The target is a bacterial protein containing a DksA/TraR C4-type zinc finger domain. Its binding site combines helical surfaces with nearby loops, and the binder is a helical miniprotein of 94 residues.

Target sequence: MQVSILTSDNNMFDKFKDNLLRQQDQVEAKIASIDLEESSIDDSIPESSELGTASWQEDVRTSRQAVKGELLRLSKQIKNSISKMNSGTYGKCEKCKKQIELSRLTLLPTATLCIACM

Starting binder: MSKVSDEEVEEFLDELDEFAEKGNDERRLKKIIKKIKKMKNSPYGKYFKLIGDYFRYHQLIGGIIYSPEFAKGLKEVVKEARAAIKENKKKKNQ

Folding the sequences together gives this model.
């Protein structure tokens, strides 16, 4: 039976949770780094009316906001996975309620659907 | 021209195995991510969605370049995709 390896009493489960907590810290650090870079770019923008420079700054700002948006969504997904670990529902497919493949969870710890239900 | 042949899929799976084995750089990574988007239009698009999600997750957390864990996982997903292609070919021959 493979279900017991994803319970809170399993040593593998504890390692999995520790990895997700570490990855959460990495994601939050990247979000903070983007915020600092956005502040630096704003401070370094010249007061000149050079149109090409203004377009460059807008492109950089848009790209960083898109990445930040993805990091925020990932942060929420990791938090939801940890919450499921604490409540004992981690690893259940949200559609069919069967166990998500262990190999899938190893590769993508935030997965909420098994391969069949995707 | 959006349709992708089984032959193109198998060639890209070989490319992914090489990426996993030989290390990587940002230039190769960008090319692979672009190609994953094209491969989602294949009959095995589900597996390329999985591969794409795997790449994006690790890209966001900074664990693709020089990561043995990433490389091992990528080889596992490629192995699953090859098995699915083999099974699909058996059904066509029946």
């Amino acid at each position: 039976m493979q279900v017991s390896i994803l319970t809170s009493d399993n040593n593998m489960f504890d390692k999995f949770k520790d990895n997700l907590l570490r990855q959460q810290d990495q994601v939050e650090a990247k979000i903070a780094s983007i915020d600092l870079e956005e502040s630096s770019i704003d401070d370094s923008i010249p007061e000149s009316s050079e149109l090409g420079t203004a377009s460059w700054q807008e492109d950089v700002r848009t790209s960083r906001q898109a990445v930040k948006g993805e990091l925020l969504r990932l942060s929420k997904q990791i938090k939801n996975s940890i919450s499921k670990m604490n409540s004992g529902t981690y690893g259940k497919c949200e559609k069919c309620k069967k166990q998500i493949e262990l190999s899938r969870l190893t590769l993508l710890p935030t997965a909420t659907l098994c391969i069949a239900c995707m | 021209m959006s349709k992708v042949s089984d032959e193109e899929v198998e060639e890209f799976l070989d490319e992914l195995d090489e990426f996993a084995e030989k290390g990587n750089d940002e230039r190769r990574l960008k090319k692979i991510i672009k190609k994953i988007k094209k491969m989602k239009n294949s009959p095995y698009g589900k597996y390329f969605k999985l591969i794409g999600d795997y790449f994006r997750y690790h890209q966001l957390i900074g664990g693709i370049i020089y990561s043995p864990e990433f490389a091992k996982g990528l080889k596992e997903v490629v192995k699953e995709a090859r098995a699915a292609i083999k099974e699909n070919k058996k059904k066509k021959n029946q």

The site includes the target's Gln23, Glu70 and Leu74, the stretch from Ser103 to Pro109, and Ile115 to Met118. All structures and binding changes here are computed predictions, not measurements. Each mutant is compared with the baseline, the best design so far.

## Mutant 1

We begin with isoleucine in place of binder Tyr47, which has no steady target contact. Carrying it, the binder is predicted to attach about as firmly. Isoleucine makes no steady contact either, and the baseline stays.

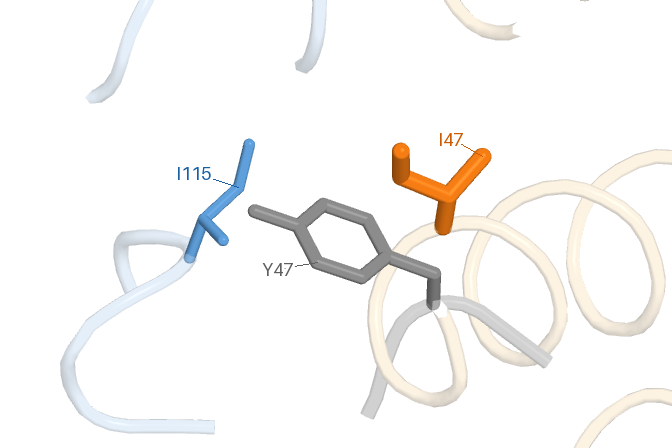
Isoleucine in place of Tyr47 near target Ile115, with the old side chain gray, the new one orange and target residues blue. Each close-up shows one of several predicted models, with close polar atoms joined by dashes; some don't hold up in repeat predictions, and the text doesn't count them.

## Mutant 2

Tryptophan goes in place of Lys49, which rests on target Met118, and isoleucine in place of Gly62, which grazes target Lys30. The modelled complex is less stable, so both are dropped. Tryptophan loses Met118, and isoleucine still only grazes Lys30.

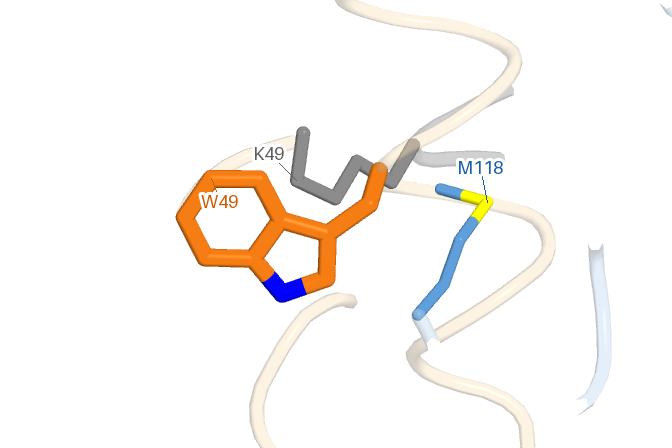
Tryptophan in place of Lys49, with target Met118.

## Mutant 3

Methionine in place of Leu50 alters a contact with target Ile115 and Met118. Predicted binding shifts favorably, making this the baseline. Methionine keeps both partners, and binder Tyr54 gains a hydrogen bond to target Arg104. A flexible, unbranched chain may fit this hydrophobic patch better.

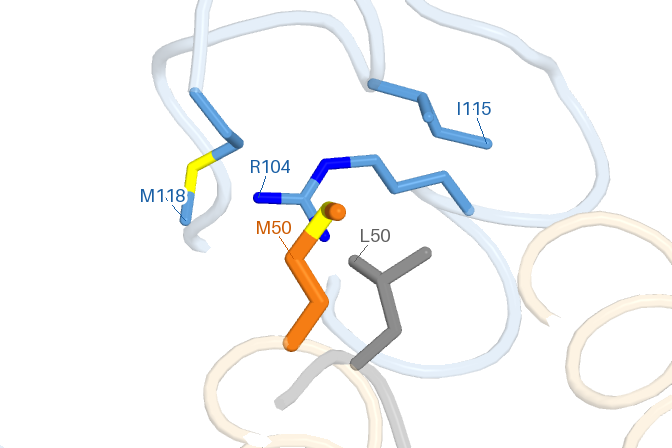
Methionine in place of Leu50, with target Arg104, Ile115 and Met118.

## Mutant 4

This mutant has leucine in place of Ile61, which touches target Gln23, and isoleucine in place of Glu80, which touches target Ile115. Its predicted association is favored, and both mutations carry forward. Leu61 keeps Gln23, Ile80 meets target Ser103, and binder Glu76 reaches target Leu107, though Tyr54 loses its new hydrogen bond. Either mutation could be responsible.

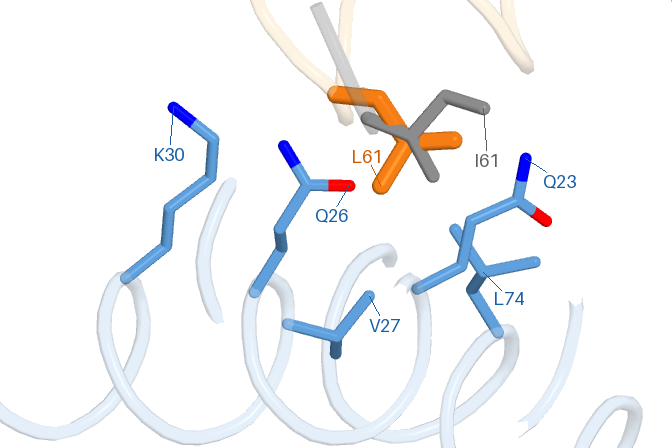
Leucine in place of Ile61, with target Gln23, Val27 and Leu74.

## Mutant 5

Arginine goes in place of Lys46, which now hydrogen-bonds to target Ala116's backbone and touches Met118. With it come phenylalanine in place of Tyr54, against target Leu107, and leucine in place of Phe55, which lacks steady contact. Predicted affinity decreases sharply, and the baseline stands. Phe54 keeps Leu107, but Arg46 loses the hydrogen bond. That loss may matter, or Leu55 may disturb the binder's own packing.

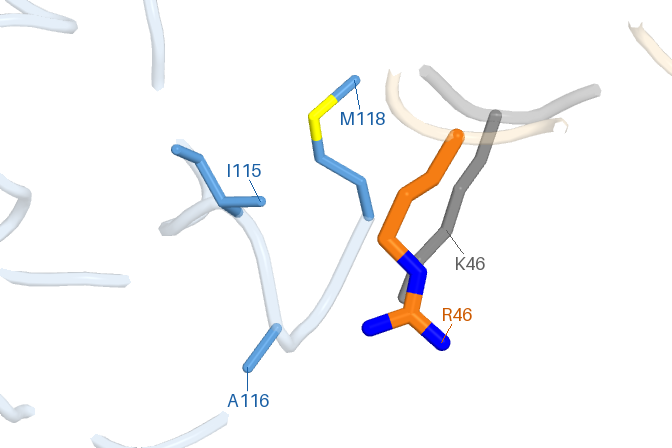
Arginine in place of Lys46, with target Ile115, Ala116 and Met118.

## Mutant 6

Binder Tyr57 hydrogen-bonds to target Gln23 and lies against Leu74, Leu108 and Pro109. We put asparagine in place of Tyr57, threonine in place of Leu61 (on target Gln23) and leucine in place of Glu76 (on target Leu107). The computed change is a large drop in binding, and none is kept. Thr61 retains Gln23 and Leu76 meets Ser103, but Asn57 only skims the surface, probably too short to replace the ring.

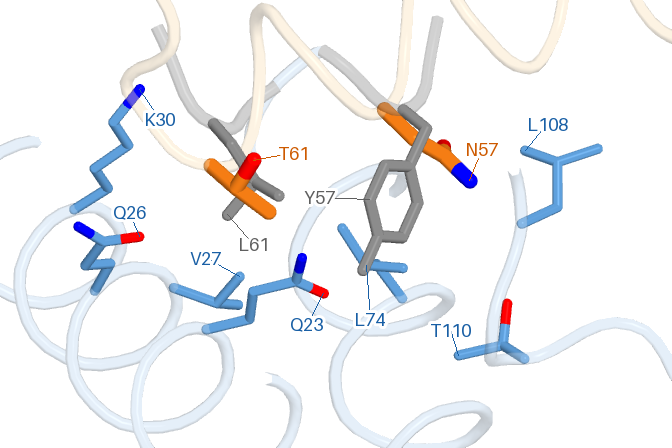
Asparagine in place of Tyr57 and threonine in place of Leu61, with target Gln23, Leu74 and Leu108.

## Mutant 7

Next is glutamate in place of Phe70, a binder residue without steady target contact. The binder is expected to attach far less firmly, so the baseline stays. Glutamate makes no steady contact either, and binder Glu76 loses target Leu107. These contacts hardly explain so large a drop.

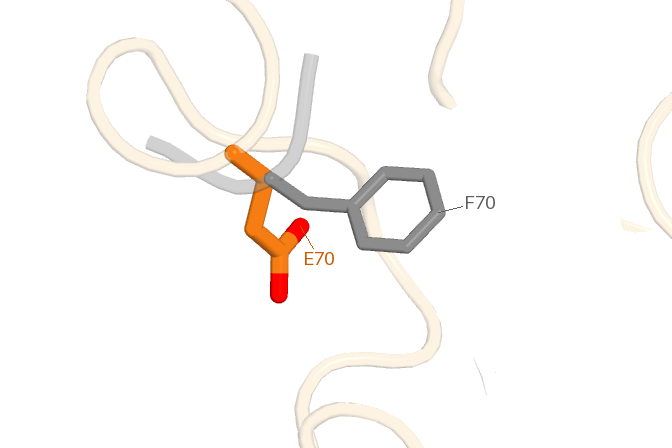
Glutamate in place of Phe70, with no target residue close enough to show.

## Mutant 8

Glutamate in place of Phe70 returns, with lysine in place of the broadly contacting Tyr57 and alanine in place of Gly73, which grazes target Leu107. The modelled complex is more stable, and all three enter the baseline.

Lys57 gives up the ring's contacts but hydrogen-bonds to target Leu107's backbone. Ala73 nestles against Ser103, Thr106 and Leu107, while the new glutamate brushes the last two. Binder Leu61 also reaches target Val27. Since the glutamate fared badly alone, its companions probably supply the gain or change its surroundings.

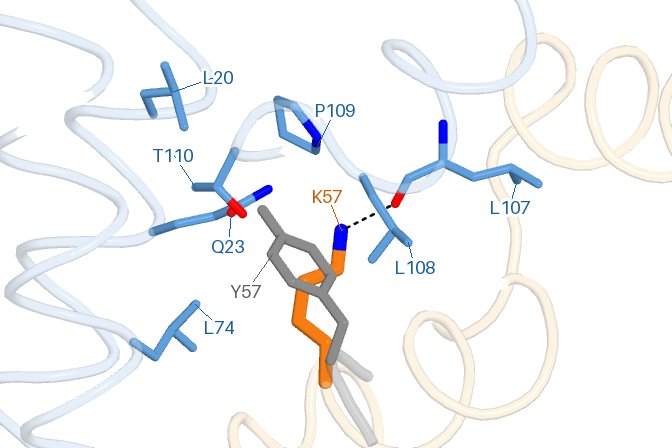
Lysine in place of Tyr57, with target Gln23, Leu74, Leu107 and Leu108.

## Mutant 9

Arginine in place of binder Glu70 reverses a charge at the edge of target Thr106 and Leu107. Predicted binding shifts unfavorably, so glutamate stays. Arginine makes only glancing contacts, now including Gln23, which leave the decline unexplained.

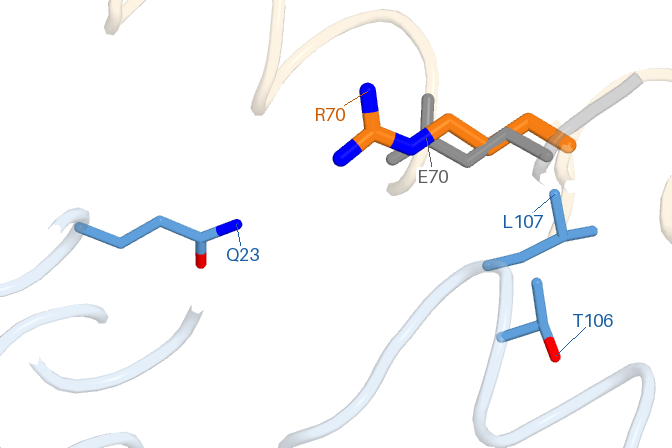
Arginine in place of binder Glu70, with target Gln23, Thr106 and Leu107.

## Mutant 10

Serine in place of Met1 and asparagine in place of Asp6 change residues without steady contacts. Arginine also goes in place of Lys46, now hydrogen-bonded to target Ile115's backbone. Predicted association is on par with the baseline, which is retained. Arg46 keeps that bond and leans on Ile115 and Met118, suggesting that either basic residue can serve here.

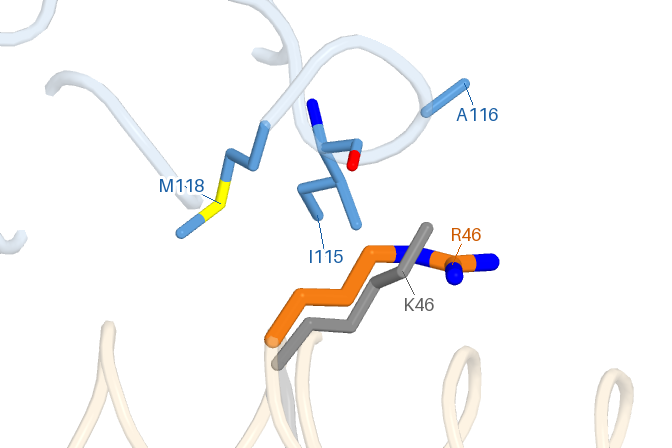
Arginine in place of Lys46, with target Ile115, Ala116 and Met118.

## Mutant 11

We try tyrosine in place of Leu60 (on target Glu70), serine in place of Leu61 (on Gln23, Gln26 and Val27) and asparagine in place of Glu76 (on Ser103). Predicted affinity decreases steeply, and all are discarded. Tyr60 adds target Val67, but Ser61 and Asn76 make only faint contacts, and binder Arg56 loses its salt bridge to target Glu70. Lost packing and lost charge pairing may both contribute.

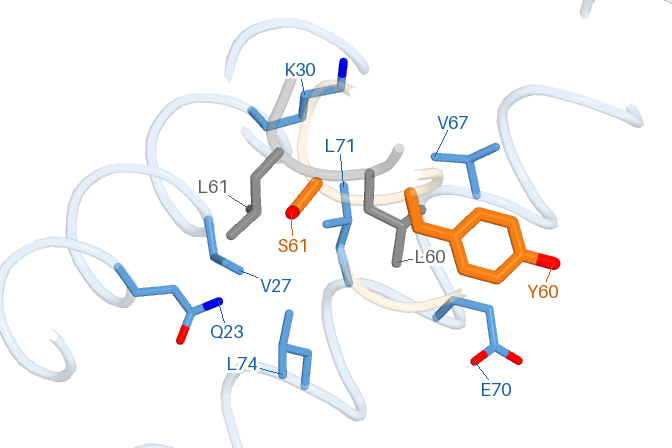
Tyrosine in place of Leu60 and serine in place of Leu61, with target Gln23, Val27, Val67 and Glu70.

## Mutant 12

Here glutamate goes in place of both Asp53 (on target Leu108) and Leu61 (on Gln23, Gln26 and Val27), with threonine in place of Glu76 (on Ser103). Computed binding falls far below the baseline, which stands. Glu53 and Thr76 keep their partners. Glu61 hydrogen-bonds to Gln23 but loses Gln26 and Val27, and Lys57's backbone bond disappears. The new polar contact seems a poor substitute for leucine's packing.

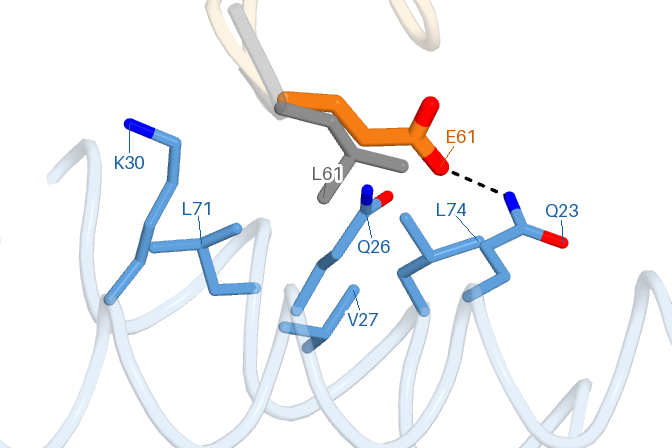
Glutamate in place of Leu61, with target Gln23, Gln26 and Val27.

## Mutant 13

Phenylalanine in place of Tyr54 removes the hydroxyl from a ring touching target Leu107 and Leu108. The binder is predicted to attach about as firmly, and tyrosine stays. Phenylalanine keeps only Leu107, yet the hydroxyl appears dispensable.

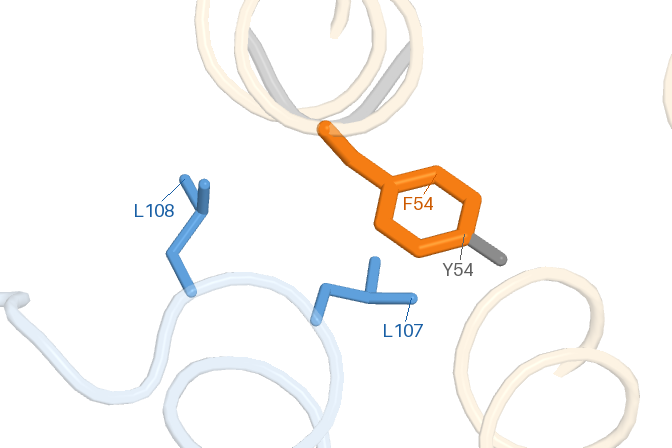
Phenylalanine in place of Tyr54, with target Leu107 and Leu108.

## Mutant 14

Glutamate goes in place of Arg56, the salt-bridge partner of target Glu70, and aspartate in place of Glu69, which grazes target Thr106. The modelled complex is less stable, so neither is kept. Asp69 pairs with target Lys15, but Glu56 has no steady contact, plausibly because target Glu70 repels it.

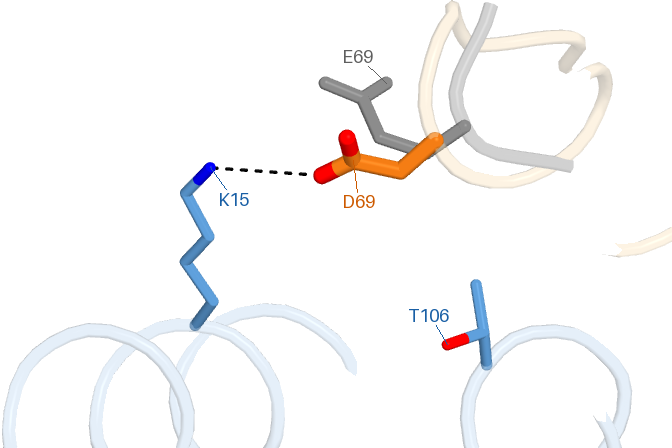
Aspartate in place of Glu69, with target Lys15 and Thr106.

## Mutant 15

Aspartate in place of Glu69 now accompanies lysine in place of Gly63, a loop residue without steady contact. The pair leaves predicted binding about where it was, and the baseline is unchanged. Lys63 finds no partner, while Asp69 again pairs with target Lys15. This points to losing Arg56 as the previous mutant's problem.

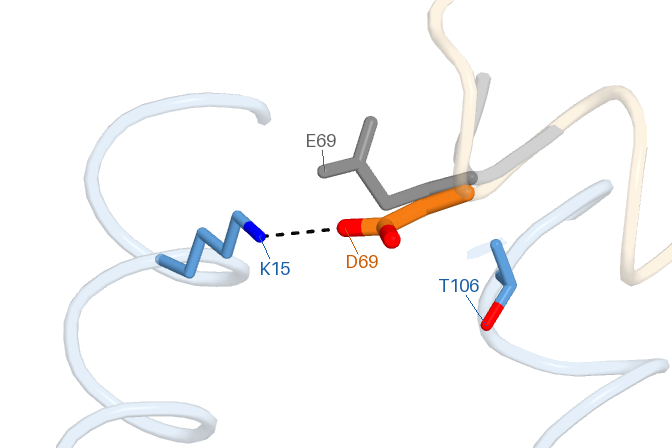
Aspartate in place of Glu69, with target Lys15 and Thr106.

## Mutant 16

We combine isoleucine in place of Tyr47, which now touches target Ile115, with valine in place of Tyr54, on Leu107 and Leu108. Predicted association is strongly disfavored, and both are dropped. Ile47 loses its contact, Val54 keeps only Leu107, and Lys46's backbone bond goes too. Valine may be too small, though Tyr47 could also matter more than it did at first.

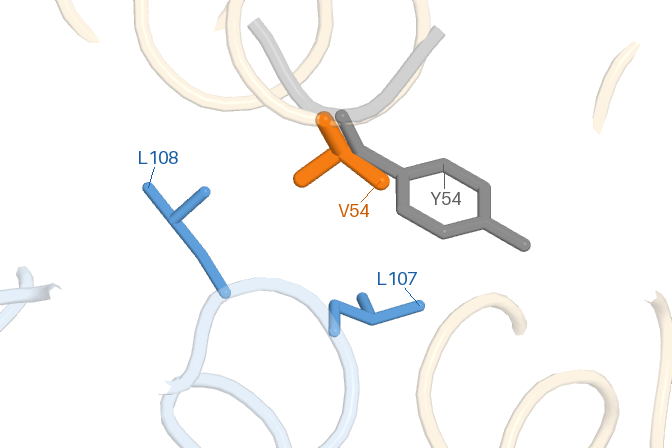
Valine in place of Tyr54, with target Leu107 and Leu108.

## What the target wants

The best design is mutant 8, with a confidently modelled interface and far better predicted binding than the start. It carries Met50, Lys57, Leu61, Glu70, Ala73 and Ile80.

Final binder: MSKVSDEEVEEFLDELDEFAEKGNDERRLKKIIKKIKKMKNSPYGKYFKMIGDYFRKHQLLGGIIYSPEEAKALKEVVKIARAAIKENKKKKNQ

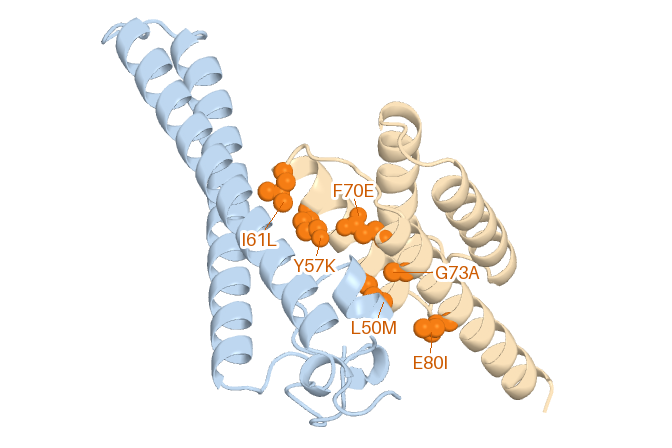
The final complex, with the target pale blue, the binder pale orange and side chains that differ from the start as orange spheres.

The predictions favor a binder whose third helix carries most of the interface. Its nonpolar contacts come from methionine at 50 against target Ile115 and Met118, an aromatic ring at 54 against Leu107, and leucine at 61 against Gln23, Gln26 and Val27. Basic residues anchor it: lysine or arginine at 46 to Ile115's backbone, Arg56 to target Glu70, and Lys57 to Leu107's backbone. On the fourth helix, a small alanine at 73 fits against Ser103, Thr106 and Leu107. Only methionine's benefit is shown in isolation.

The predictions discourage an acid at 56, asparagine at 57, shrinking both rings at 47 and 54, and polar residues at 61, although these all come with other mutations, including one at 76 whenever 61 turns polar. At binder position 70, arginine fares worse than glutamate, and glutamate is best avoided without Lys57 and Ala73.